The target is a DUF7662 domain-containing protein from Alphaproteobacteria, or possibly one domain of it: MGKYDALGTFLRRWRRRNDAEGVELRFAHIEDIIGGLLPRGAAEPEWWCANGRADAHAPHRRAWLDAGFEAIAEPKAETVYFKKRPTL

The starting design is a minibinder of 89 residues: PVRLAELSDEELARYVAAKGNEWVAPEPGAPRDNPASVKTSEDRAWSFHRLVERLAFEAGVGRLSEALSERLGRAFLEFVPRWLAAQAQ

Here is the predicted structure of the unmutated complex.
């Protein structure tokens, strides 16, 4: 249950220190943060940002969603843009 | 800090093995009988690609040399079968 927790922590800390709309991270940077390799599913944009609602609570997505971010992946570039979600 | 260019093939194999569980660990929530991201040839290719990119990142280079990447590939191909056999126990 903790594989992606460090990413959530990183994003919460980044958010407190930065006014920018979001942050772009490389896959390798994310892997450094979490201490493990991204799975093959990460090659698909849907793994990062589900089109349906059924997977909105997948453990990996919850890490950045609970931190207040959406993830927009460019898997061919091996980058992910974490965009701040609107505050309610 | 890791100085990959200074490693012998034996030392490189030990480095890959020491890091392997960290780098090929199963995805949370994966089925019990599919514990590793290296089970299929496609999963192995993906995991090796990620390993190369992760090590380049750790070494502070933009890309590993072709020669070093080939040496890593041989070490990875030897590591994966041993790791899978150990997990099946």
């Amino acid at each position: 249950m903790g594989k992606y927790d460090a990413l959530g922590t990183f994003l919460r800390r980044w958010r407190r220190r930065n006014d920018a709309e979001g942050v772009e991270l490389r896959f390798a940077h994310i892997e450094d943060i979490i201490g493990g390799l991204l799975p093959r599913g990460a090659a698909e944009p849907e793994w990062w940002c589900a089109n349906g609602r059924a997977d909105a609570h997948a453990p990996h997505r919850r890490a950045w969603l609970d931190a207040g971010f959406e993830a927009i992946a460019e898997p061919k570039a091996e980058t992910v843009y974490f965009k701040k979600r609107p505050t309610l | 800090p890791v100085r990959l260019a200074e490693l012998s093939d034996e030392e490189l194999a030990r480095y890959v093995a020491a890091k392997g569980n960290e780098w090929v660990a199963p995805e949370p929530g994966a089925p019990r009988d599919n514990p590793a991201s290296v089970k299929t040839s496609e999963d192995r290719a993906w995991s090796f690609h990620r390993l190369v990119e992760r090590l380049a990142f750790e070494a502070g280079v933009g890309r590993l040399s072709e020669a070093l990447s080939e040496r890593l590939g041989r070490a990875f191909l030897e590591f994966v079968p041993r790791w899978l056999a150990a997990q099946a126990q």

The site centres on the target's Phe27, Leu37 and Pro39, a nonpolar patch bordered by acidic Glu31, Asp32 and Glu78 and by basic Lys3 and Arg40. The binder lays its second helix across it, presenting Trp46, Arg50, Arg54 and Phe57, while its first helix and the connecting loop add further contacts. All structures and binding outcomes here are computed, not measured, and may be mistaken. Each mutant is made from the best design so far, the incumbent, and compared with it.

Can a mutant with A36V and S47T out-bind the starting design? Yes, it is predicted to. In the binder's loop, Ala36 has no steady partner, whereas Val36 rests against the target's Leu37. Position 47, on the second helix, only grazes that leucine as either serine or threonine. Elsewhere, binder Asn34 gains contact with target Pro39, and binder Glu27 loses its salt bridge to target Lys3 and its hold on Tyr4. The added nonpolar contact from valine may explain the gain, but neither change is tested alone. Both are carried forward.

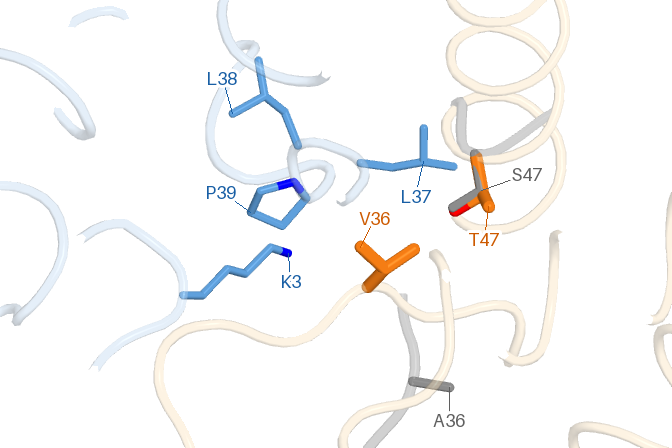
A36V and S47T near target Leu37, Leu38 and Pro39, with the old binder laid onto the new pose, old side chains in gray, new ones in orange and target residues in blue. Dashes in these pictures mark polar contacts in a single prediction; a bond that most other predictions lack is treated as absent in the text.

Would R50K help or hurt the predicted interaction? It hurts badly. From the second helix, binder Arg50 lies against target Phe27 and Leu37 and forms salt bridges with Glu31 and Glu78. With lysine, the binder cannot be placed reliably. Since the charge is kept, the likely loss is arginine's reach and its broad guanidinium group, which can engage both acids.

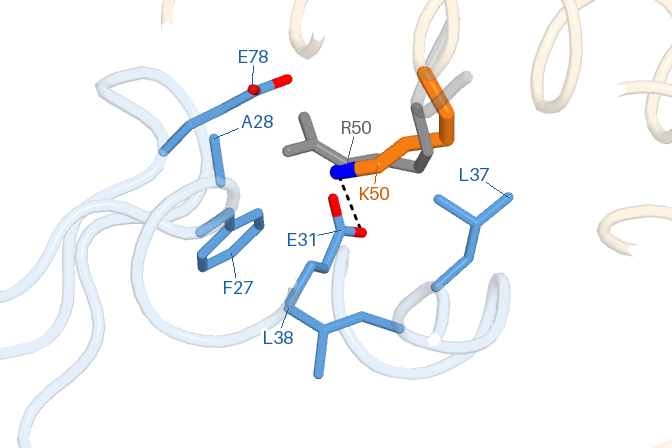
R50K among target Phe27, Glu31, Leu37 and Glu78.

Does P35Q raise predicted binding? It does. Proline and glutamine at this binder loop position both just brush target Pro39, and the mutant loses contacts from binder Asn34 to that proline and from binder Trp46 to target Phe27. The contacts therefore do not explain the gain. Gln35 joins the incumbent.

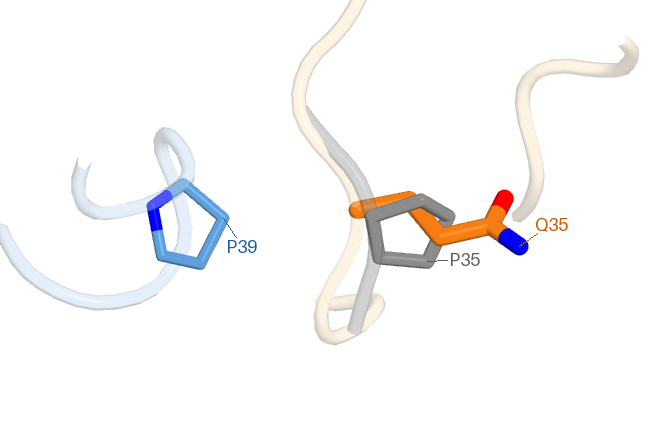
P35Q beside target Pro39.

What happens to binding if F57I is introduced? Predicted binding drops sharply. On the second helix, binder Phe57 spreads over target Arg26, Ala28, His29 and Asp32, while isoleucine reaches only Ala28. Binder Arg54 also comes away from target Leu37. A shorter, branched side chain seems unable to cover the surface that a flat ring does.

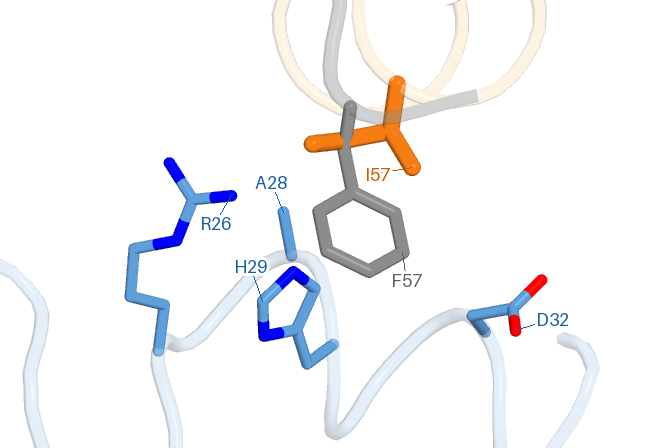
F57I with target Arg26, Ala28, His29 and Asp32.

Is binding gained or reduced with Q35A? It is greatly reduced in the prediction. Alanine skims target Pro39 much as glutamine does, but binder Arg54 loses its hydrogen bond to the backbone of target Glu31, and binder Phe57 leaves target Arg26. The effect may be indirect, and it suggests that the benefit of Gln35 involves more than removing a proline.

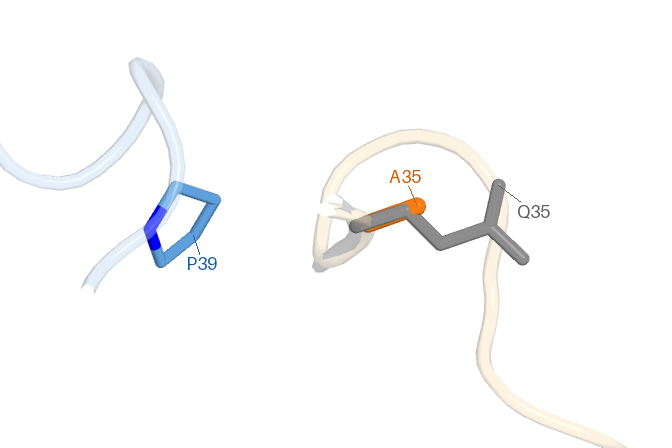
Q35A beside target Pro39.

Can a mutant carrying R32E and L51K out-bind the incumbent? No, it is predicted to fall far short. Binder Arg32, in the loop, has no steady target contact, and binder Leu51, on the second helix, hardly meets target Leu37, yet the mutant has no dependable placement on the target. Reversing one charge and putting another in place of a leucine might disturb the binder's own structure, but the blame cannot be assigned to either change.

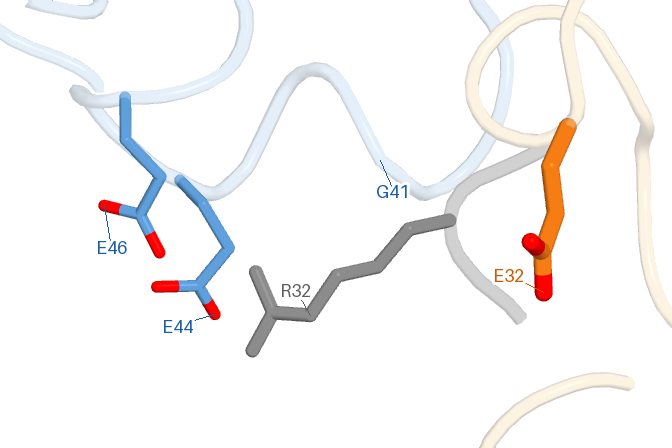
R32E near target Gly41, Glu44 and Glu46, with the mutant laid onto the earlier design's pose.

Would V24M help or hurt the modelled interaction? It helps. On the first helix, binder Val24 makes no lasting contact, while the longer methionine just reaches target Leu37. Extra nonpolar cover for that leucine is a plausible reason, though the touch is light, and binder Trp23 and Arg54 lose packing against target Gly36 and Asp32, respectively. Met24 is kept.

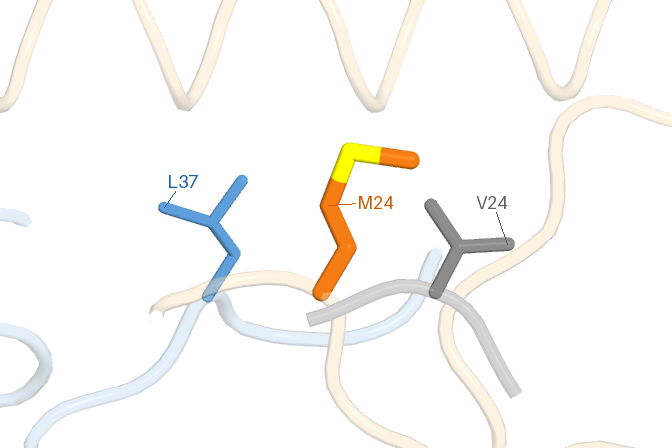
V24M beside target Leu37.

Does W46A raise predicted binding? No, it lowers it steeply. In the second helix, binder Trp46 hydrogen-bonds to the backbone of target Leu38 and Pro39 and nestles against Pro39, Arg40, Ala42 and Ala43. Alanine keeps only a glancing contact with target Arg40, and the binder shifts position. Tryptophan offers a broad ring and a hydrogen-bond donor together, which probably lets it anchor the helix.

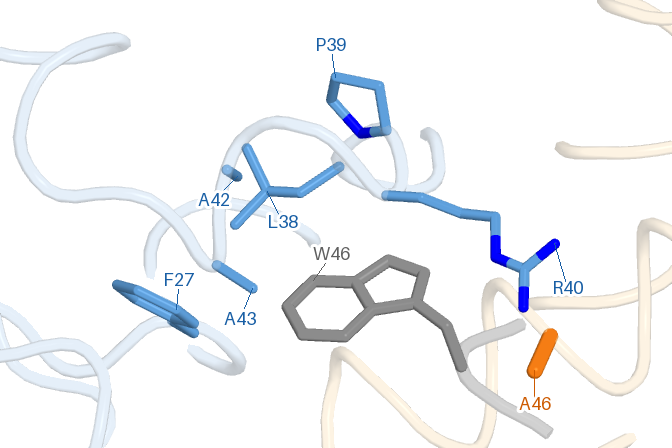
W46A with target Leu38, Pro39, Arg40, Ala42 and Ala43.

If P31S is introduced, what happens to binding? Predicted binding stays about level. Neither proline nor serine at this binder loop position holds a target contact. Binder Asn34 loses a hydrogen bond to target His60 at no evident cost, and the incumbent stands.

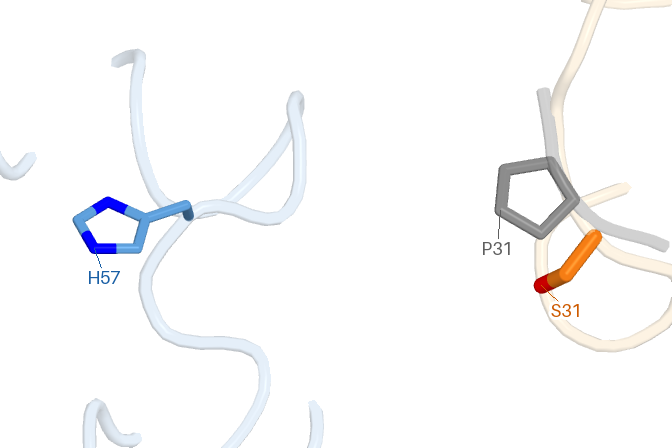
P31S with target His57.

Is binding gained or reduced with Q35E? Neither, as the prediction hardly moves. Glutamate lightly touches target Arg40 as well as Pro39, without forming a salt bridge, and new hydrogen bonds from the binder's loop to target Lys3 and Trp47 bring no clear gain. Since glutamine and glutamate fare better than proline and alanine, a longer polar side chain may suit this position. Gln35 stays.

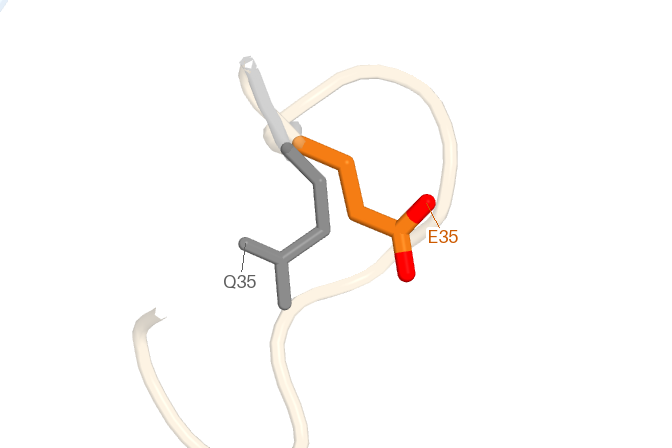
Q35E in the binder, with no target residue close enough to draw.

Can the K39D mutant out-bind the incumbent? No, the prediction is roughly a tie. Neither lysine nor aspartate at this binder loop position engages the target, which probably explains why the charge reversal is tolerated. The change is not kept.

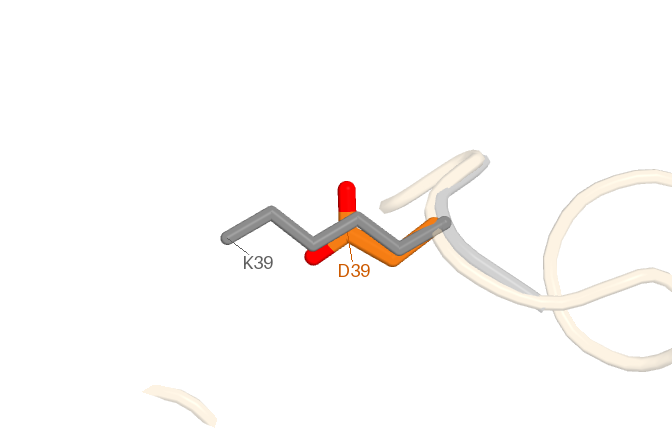
K39D in the binder, with no target residue near enough to show.

Would E27K together with R54Y help or hurt? They hurt predicted binding severely. In the loop, binder Glu27 leans on target Lys3, a contact that lysine gives up. On the second helix, binder Arg54 forms a salt bridge with target Asp32 and a hydrogen bond to the backbone of Glu31. Tyrosine lies against both residues and target Leu37, but makes neither bond. The backbone hydrogen bond between binder Trp23 and target Leu37 also goes. Each change plausibly worsens the local charge match, and their effects cannot be separated.

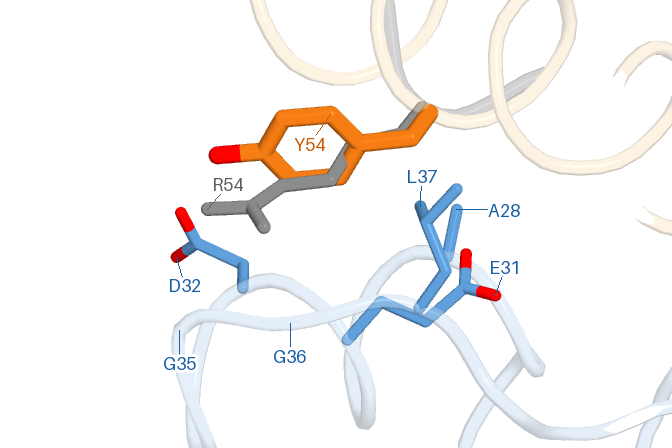
R54Y with target Glu31, Asp32 and Leu37.

Does F57Y raise predicted binding? No, it is essentially flat. Binder Tyr57 covers target Ala28, His29 and Asp32, just as phenylalanine does in the incumbent. Set beside the isoleucine result, this suggests that the aromatic ring is what matters and that the hydroxyl adds little. Phe57 remains.

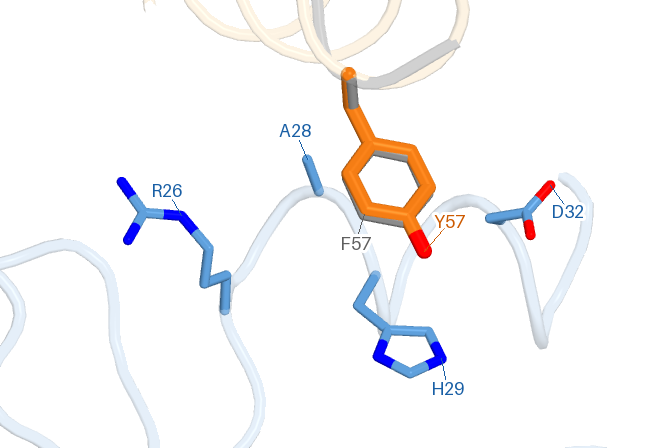
F57Y with target Arg26, Ala28, His29 and Asp32.

What happens to binding when E10D goes in? It is expected to stay put. This position on the binder's first helix has no steady target contact with either acid, and the charge is preserved. Binder Trp46 regains contact with target Phe27, with no clear benefit, so the incumbent holds.

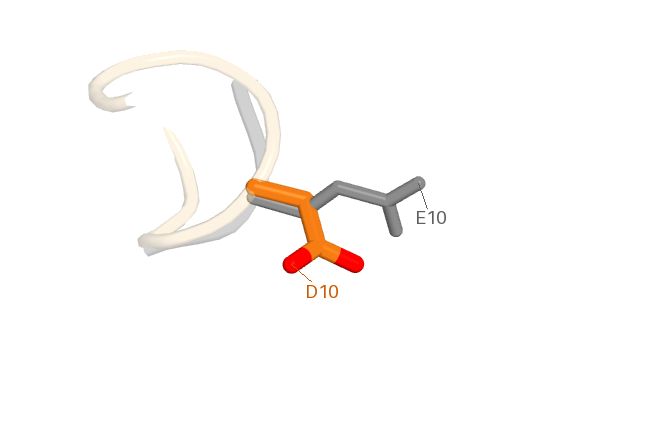
E10D in the binder, with no target residue within drawing range.

Is binding gained or reduced with R50H and R54H together? Predicted binding is much reduced. Binder His50 still meets target Phe27 and hydrogen-bonds to Glu31, but lacks arginine's salt bridges to Glu31 and Glu78 and its contact with Leu37. Binder His54 touches target Asp32 and Leu37, without the former salt bridge or backbone hydrogen bond. Histidine is shorter and mostly neutral, so it probably serves this acidic border poorly, though the pair does not reveal each change's share.

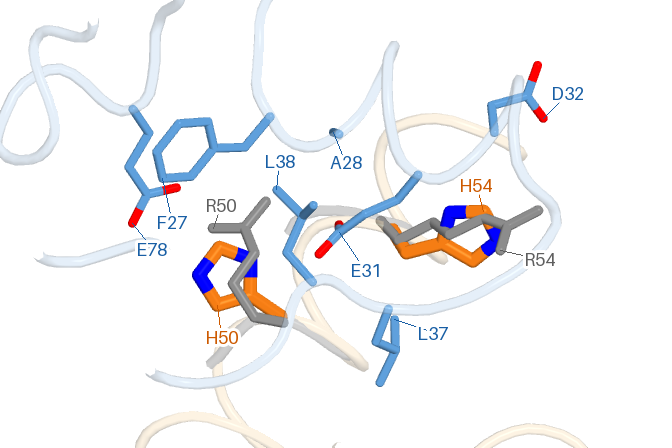
R50H and R54H among target Phe27, Glu31, Asp32, Leu37 and Glu78.

Can a mutant with R50H alone out-bind the incumbent? No, its predicted binding falls far short. Binder His50 again trades the salt bridges with target Glu31 and Glu78 for a hydrogen bond to Glu31, and binder Arg54 loses its bond to that residue's backbone. This change is thus enough for a large loss, leaving the separate cost of R54H unknown. Together with the lysine result, it suggests that position 50 needs both the charge and the shape of arginine.

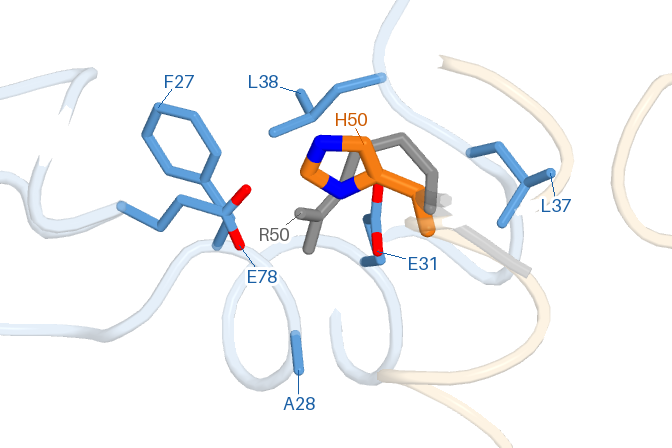
R50H among target Phe27, Glu31, Leu37 and Glu78.

The best design carries V24M, P35Q, A36V and S47T, and is predicted to bind far better than the starting design: PVRLAELSDEELARYVAAKGNEWMAPEPGAPRDNQVSVKTSEDRAWTFHRLVERLAFEAGVGRLSEALSERLGRAFLEFVPRWLAAQAQ

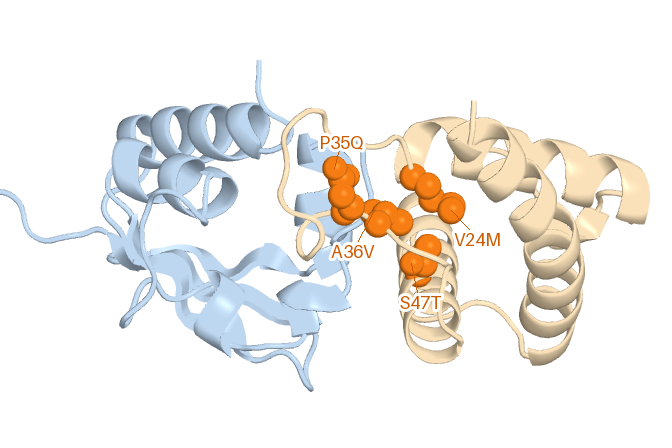
The whole final complex, with the target in pale blue, the binder in pale orange and the side chains that differ from the start as orange spheres.

Against this target, the predictions favor a binder whose second helix carries the interface. They call for tryptophan at 46 against the target's Leu38 to Ala43 stretch, arginine at 50 between target Glu31 and Glu78, and phenylalanine or tyrosine at 57 over target Ala28, His29 and Asp32. Arginine at 54 also looks worth keeping for its bridge to target Asp32, although it is only replaced alongside other changes.

The predicted gains come around that core. Methionine is favored at binder position 24, and Val36 with Thr47 as a pair, all near target Leu37, along with glutamine or glutamate at binder position 35. Binder positions 10, 31 and 39 tolerate the changes tried. The predictions argue against alanine at 35 or 46, lysine or histidine at 50, isoleucine at 57, and the pairings of R32E with L51K and E27K with R54Y.